# A nanobody against a helical patch of PH0828

The surface this nanobody covers lies on PH0828, a putative gamma-glutamylcyclotransferase from Archaea. It is formed mainly by two helical stretches and the loops around them. One stretch presents proline, leucine and aromatic rings, while the other mixes charged, polar and aliphatic groups.

Target sequence: MSYKEKSVRIAVYGTLRKGKPLHWYLKGAKFLGEDWIEGYQLYFEYLPYAVKGKGKLKVEVYEVDKETFERINEIEIGTGYRLVEVSTKFGKAFLWEWGSKPRGKRIKSGDFDEIR

Starting nanobody: ELQLVESGGGLVQAGGSLTVSCAASGRTDSIYVIGWSRQAPGKERELVAGILADGEILYADTVKGRFTISRDNAKNTLYLQMNSLKPEDTAMYYCAAVIRNRNGLLEEYWGQGTQVTVSG

Every structure and binding outcome described here is computed, and none has been measured.

The first helical stretch of the target runs from Pro21 to Tyr25, with Lys27 just beyond it. The second contributes Arg71, Glu74, Ile75, Gly78 and Thr79. The binder meets this surface with its three variable loops, CDR1 to CDR3, and part of its framework. Each mutant carries one swap in the binder and is compared with the baseline, the best design up to that point.

## The CDR3 edge and the CDR2 face

The first mutant changes leucine 106 to isoleucine in CDR3, where the leucine rests against target Leu47 and Thr79. The mutation boosts predicted affinity for the target. Ile106 keeps the Leu47 contact and leaves Thr79. Nearby, binder Leu105 also reaches target Leu47, and binder Arg100 meets target Gly78 and hydrogen bonds to the backbone of Ile75. Isoleucine branches closer to the main chain than leucine, which may settle the loop so that its neighbors fit better. This mutant becomes the baseline.

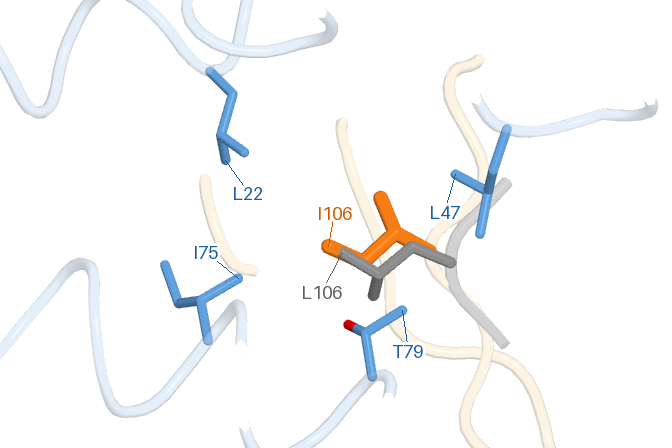
Leucine 106 (gray) to isoleucine (orange), with target Leu22, Leu47, Ile75 and Thr79 in blue. Here and below, any dashes link polar atoms that lie close in one sampled model; a bond that most other predictions lack is treated as absent in the text.

In CDR2, the binder is altered by swapping leucine 58 to tyrosine, replacing a side chain that lies against target Trp24 and Lys27. Its modelled grip is thereby loosened. Tyr58 touches Lys27 but not Trp24, and the salt bridge from binder Asp61 to Lys27 disappears. The rigid ring probably fits less well here, a cost that outweighs the separation of the like charges on binder Arg45 and target Arg116. Leu58 stays.

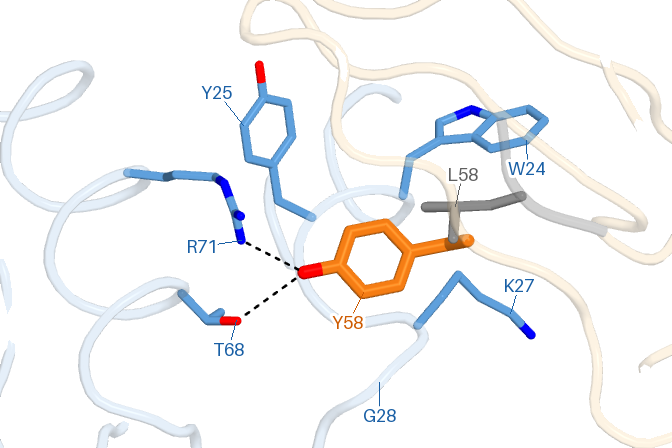
Leucine 58 to tyrosine, shown with target Trp24, Tyr25 and Lys27.

Another CDR2 swap takes glycine 50 to glutamine, at a position that only grazes target Trp24. Relative to the baseline, predicted affinity decreases sharply. The mutant cannot be placed reliably on the target, so its contacts are unknown. Glycine has no side chain, and that absence may be what lets the target's tryptophan approach.

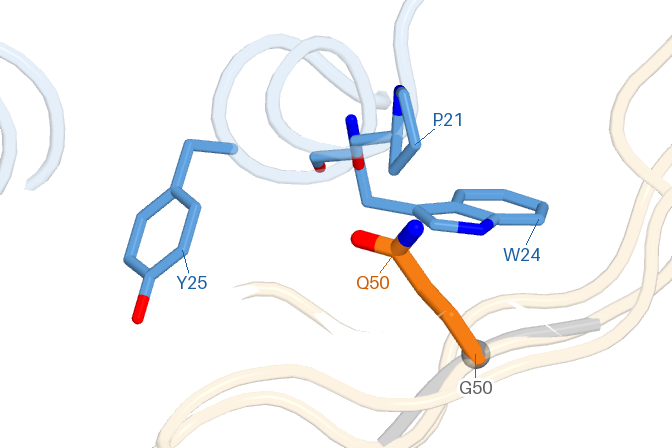
Glycine 50 to glutamine, with the mutant laid onto the baseline pose beside target Pro21, Trp24 and Tyr25.

## Around the target's Arg71 and Ile75

The next mutant changes isoleucine 106 to phenylalanine, where the isoleucine touches target Leu47. With this swap present, the binder's hold is predicted to loosen greatly. Phe106 reaches target Leu47, Ile75 and Thr79, and some contacts form elsewhere. However, binder Tyr32 loses target Tyr25 and Ile75, binder Val33 loses Pro21, and binder Glu44 nears the like charge of target Glu34. The ring seems to win its local contacts by displacing CDR1, and Ile106 is retained.

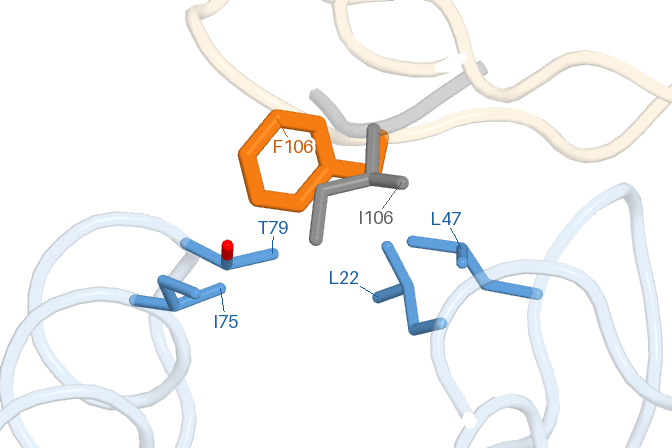
Isoleucine 106 to phenylalanine, among target Leu22, Leu47, Ile75 and Thr79.

Swapping aspartate 54 to leucine replaces a CDR2 residue that forms a salt bridge with target Arg71. The mutation severely compromises computed affinity, and no dependable bound arrangement emerges. Leucine is similar to aspartate in shape but cannot pair with arginine's positive charge. The lost salt bridge is the likely cause, even though binder Glu56, the arginine's other partner, is still present.

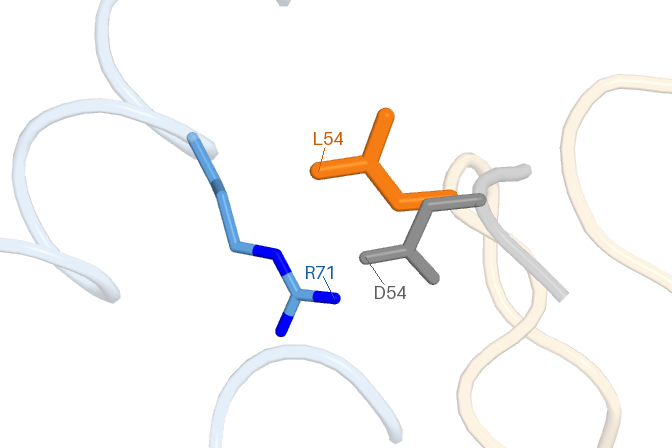
Aspartate 54 to leucine, with the mutant superimposed on the baseline pose near target Arg71.

In CDR1, the binder is altered by changing tyrosine 32 to phenylalanine. The tyrosine leans on target Ile75, and its backbone hydrogen bonds to target Tyr25. The swap leaves the predicted grip much looser. Phe32 still touches Ile75, but the bond to Tyr25 is gone, as is the bond from binder Arg100 to the Ile75 backbone. Neither bond used the deleted hydroxyl, so the effect is probably indirect, perhaps a shift in how the loop sits.

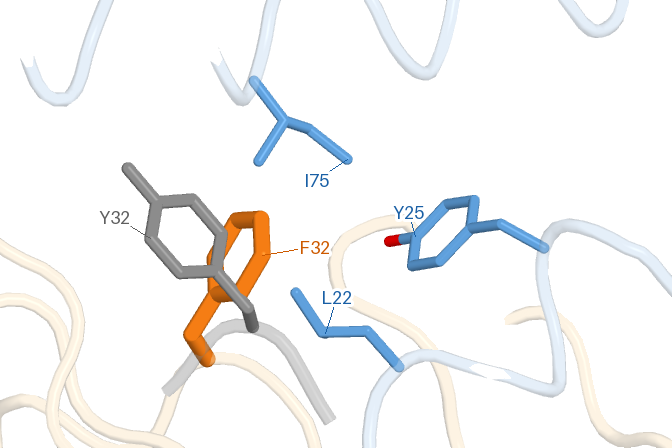
Tyrosine 32 to phenylalanine, with the old binder laid onto the new pose beside target Leu22, Tyr25 and Ile75.

The swap of arginine 100 to histidine concerns a CDR3 side chain that lies over target Gly78 and hydrogen bonds to the backbone at Ile75 and Gly78. Expected affinity decreases relative to the baseline. His100 merely brushes Gly78, apparently too short to reach the backbone carbonyls. Binder Arg45 again moves away from target Arg116 without making up the loss.

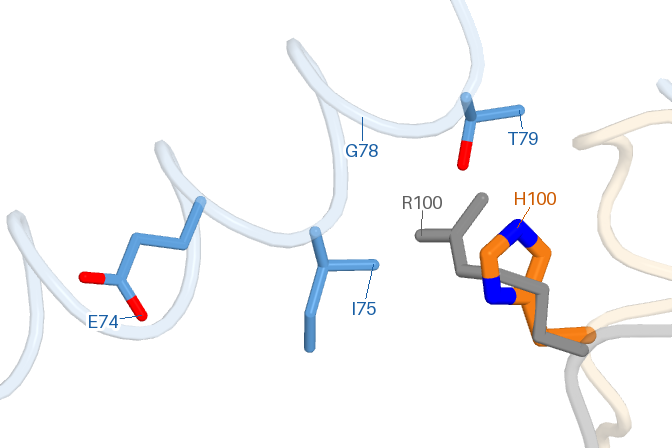
Arginine 100 to histidine, shown with target Glu74, Ile75, Gly78 and Thr79.

A further mutant changes arginine 100 to threonine, starting from the same bonds to the target backbone. Provided threonine is present, the modelled hold loosens. Thr100 makes no lasting contact with the target, and binder Leu105 loses target Leu47. Together, the two replacements suggest that hydrogen bonding groups help here only with arginine's reach. The baseline keeps Arg100.

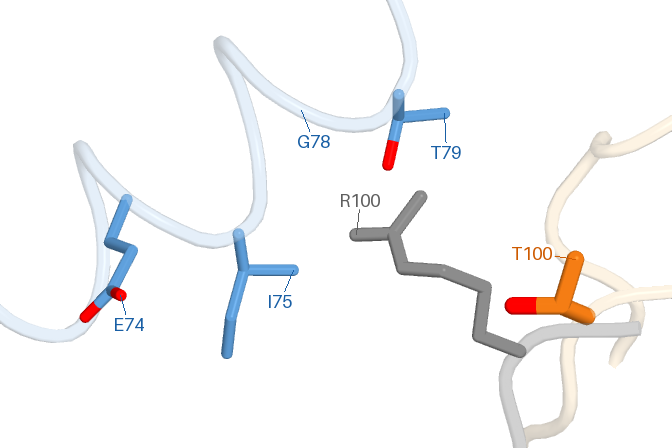
Arginine 100 to threonine, with target Glu74, Ile75, Gly78 and Thr79 drawn.

## Around the target's Trp24 and Tyr25

The next swap is tyrosine 32 to isoleucine, at the CDR1 position that touches target Ile75 and bonds through its backbone to Tyr25. The mutation boosts computed affinity. Ile32 preserves the backbone bond and rests its side chain on Tyr25 instead of Ile75, while binder Arg100 gives up its close packing with target Gly78. Position 32 evidently needs neither a ring nor a hydroxyl. Engagement with Tyr25 seems to matter more, since phenylalanine loses it, tyrosine has it and isoleucine extends it. The baseline now carries Ile32 and Ile106.

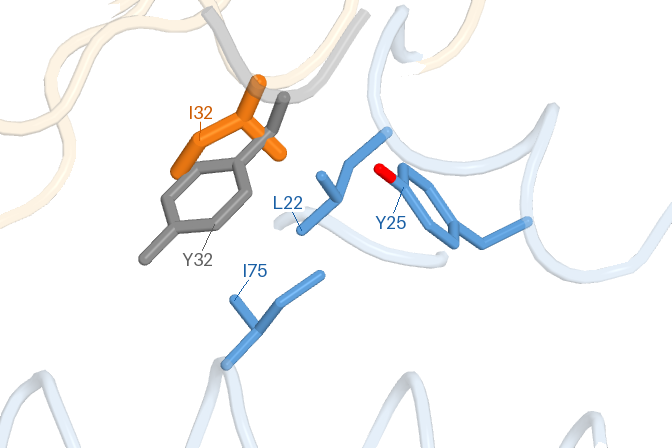
Tyrosine 32 to isoleucine, beside target Leu22, Tyr25 and Ile75.

The binder is next altered by swapping tyrosine 59 to leucine, at a CDR2 position whose backbone hydrogen bonds to target Lys27. Its predicted grip is thereby loosened. Leu59 makes the same bond, so the contacts do not explain the result. Tyr59 stays.

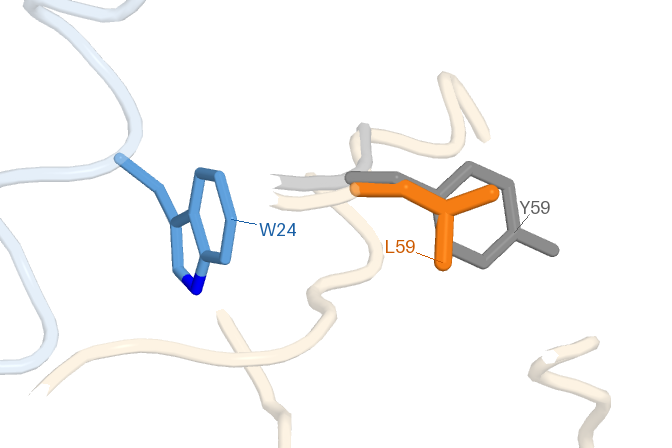
Tyrosine 59 to leucine, shown with target Trp24.

Changing glycine 50 to asparagine revisits the CDR2 position in glancing contact with target Trp24. Against the baseline, modelled affinity decreases steeply, and the binder's placement becomes uncertain. Asparagine is shorter than glutamine yet also fares badly, which supports the idea that there is little room here.

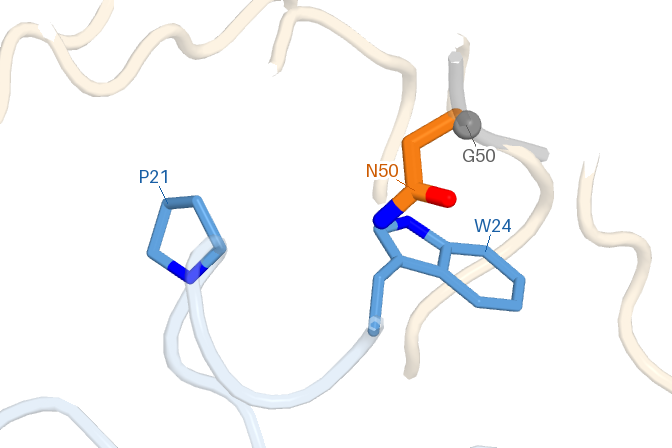
Glycine 50 to asparagine, with the mutant overlaid on the baseline pose near target Pro21 and Trp24.

## The target's Pro21 and the surrounding loops

Another CDR3 mutant takes isoleucine 106 to histidine. In the current baseline, the isoleucine touches target Thr15 and Leu47. With histidine present, the hold is expected to loosen greatly. His106 leaves both partners for target Ile75 and Glu76, hydrogen bonding to the Ile75 backbone. Binder Leu105 gains target Trp98, but binder Ile32 trades its packing against Tyr25 for Leu22, and Arg100 loses its bonds to target Gly78 and Thr79. As with phenylalanine, a ring here appears to disturb contacts well beyond its own, so Ile106 remains.

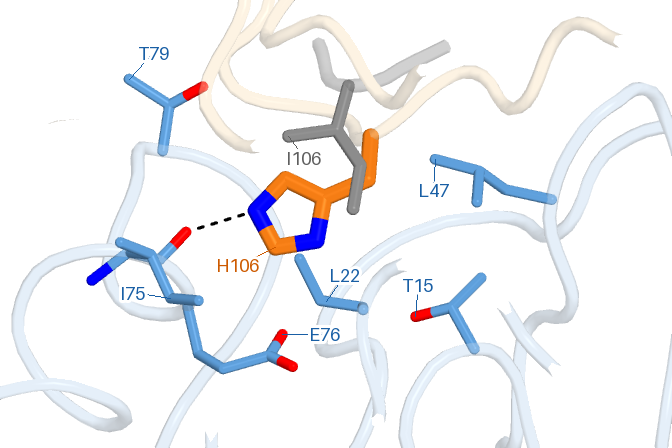
Isoleucine 106 to histidine, among target Thr15, Leu47, Ile75, Glu76 and Thr79.

Swapping glycine 50 to tyrosine puts an aromatic ring where the binder just skims target Trp24. The mutation severely compromises predicted affinity, and no trustworthy complex results. Aromatic rings can stack on tryptophan, but only where they have space. Crowding is the simplest explanation for all three replacements, and Gly50 is kept.

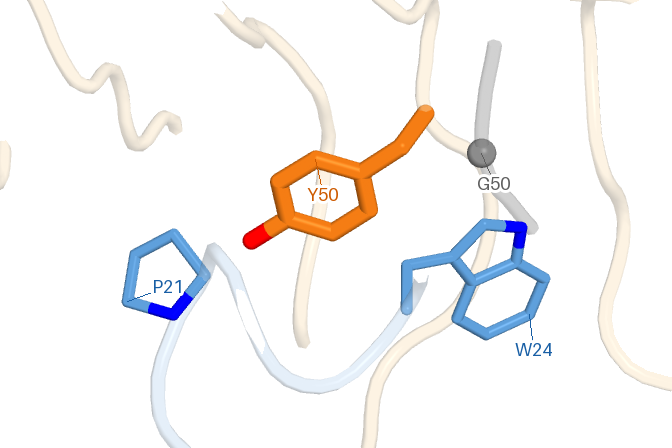
Glycine 50 to tyrosine, shown with target Pro21 and Trp24.

Near the end of CDR3, the binder is altered by changing glutamate 108 to aspartate, where the glutamate lies against target Pro21. Its computed grip is thereby greatly loosened. Asp108 leaves Pro21 and forms a salt bridge with target Arg116. Binder Val33 also loses Pro21, Tyr59 loses its bond to target Lys27, and Ile106 exchanges target Thr15 for Thr79. Glutamate's extra methylene may support packing against the proline that is worth more than the new charge pair.

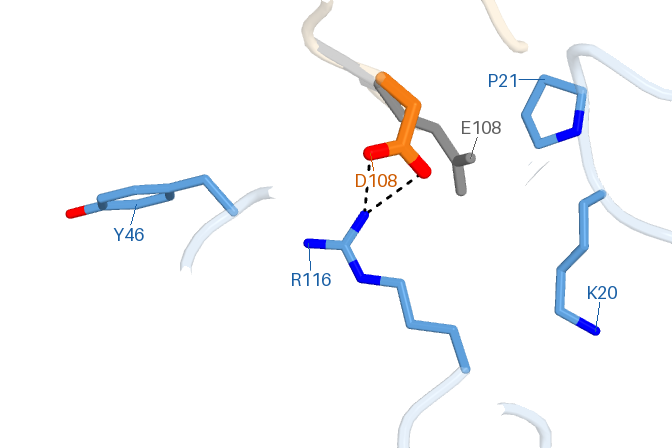
Glutamate 108 to aspartate, with target Lys20, Pro21, Tyr46 and Arg116.

The swap of leucine 52 to tryptophan replaces a CDR2 side chain nestled against target Trp24 and Tyr25. With the baseline as reference, predicted affinity decreases sharply. The binder adopts a different pose, in which Trp52 meets target Pro21 and Phe44. The indole is probably too bulky for the leucine's place, so Leu52 stays.

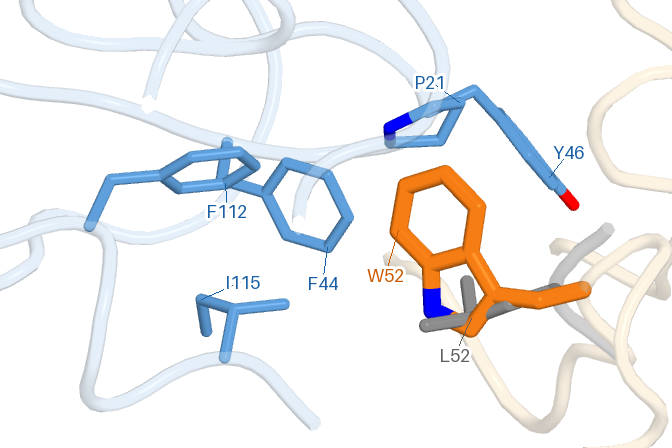
Leucine 52 to tryptophan, with the old binder laid onto the new pose near target Pro21, Phe44 and Tyr46.

The next mutant changes glutamate 108 to phenylalanine, again at the CDR3 contact with target Pro21. With this swap present, the predicted hold stays about the same. Phe108 keeps Pro21, adds target Thr15, Lys20, Phe44, Phe112, Ile115 and Arg116, and forms a backbone-to-backbone hydrogen bond with Tyr46. Binder Arg45, Leu47 and Glu107 also gain contacts. In exchange, binder Val33 loses target Trp24, Asp61 its salt bridge to Lys27, and Arg100 its bond to Gly78. The gains and losses appear to cancel, and the baseline keeps Glu108.

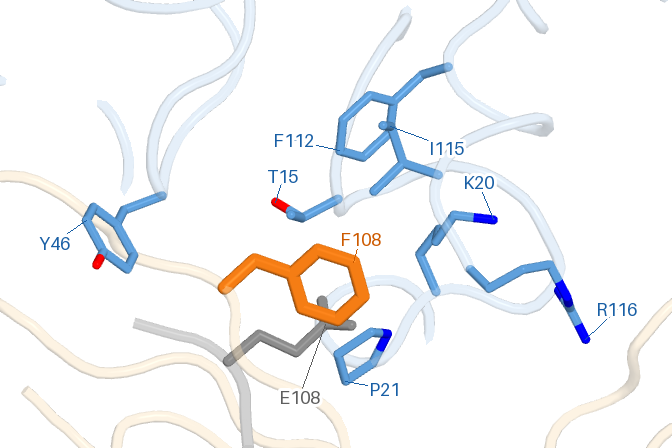
Glutamate 108 to phenylalanine, among target Thr15, Lys20, Pro21, Tyr46, Phe112, Ile115 and Arg116.

## The whole interface

The best design of the series combines leucine 106 to isoleucine with tyrosine 32 to isoleucine. It is predicted to bind far better than the starting nanobody, with moderate confidence in the modelled interface.

Final sequence: ELQLVESGGGLVQAGGSLTVSCAASGRTDSIIVIGWSRQAPGKERELVAGILADGEILYADTVKGRFTISRDNAKNTLYLQMNSLKPEDTAMYYCAAVIRNRNGLIEEYWGQGTQVTVSG

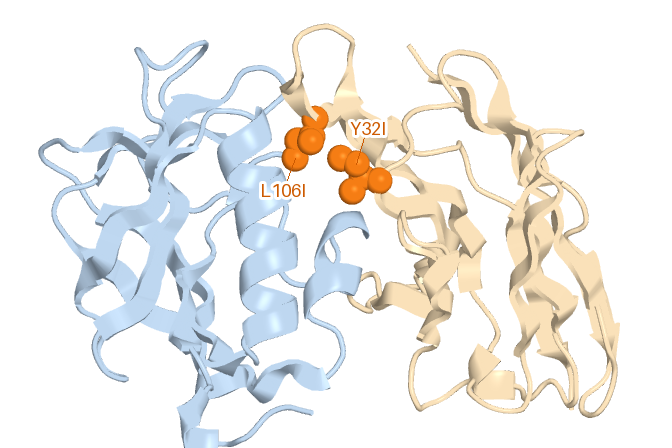
The final complex, with the target pale blue, the binder pale orange and the swapped side chains, Ile32 and Ile106, as orange spheres.

The predictions favor a binder that covers the target's Pro21 to Tyr25 stretch largely with compact aliphatic side chains. Binder Ile32, Val33, Leu52 and Leu58 do this work, helped by the unvaried Leu47, Ala96, Val98 and Trp110, while Gly50 appears to leave room for target Trp24. Position 106 does best with isoleucine against target Leu47. Position 108 accepts glutamate or phenylalanine, both of which reach target Pro21.

Around this core, the predictions favor polar groups of suitable charge and length. Binder Asp54 and Glu56 pair with target Arg71, binder Asp61 and the Tyr59 backbone engage Lys27, and binder Arg100 reaches the target backbone at Ile75 and Gly78.

They disfavor added bulk at binder position 50, rings at 52, 58 and 106, phenylalanine at 32, leucine at 54 or 59, and shorter side chains at 100 and 108. On this surface, a new contact is expected to help only when it outweighs what the swap disturbs elsewhere.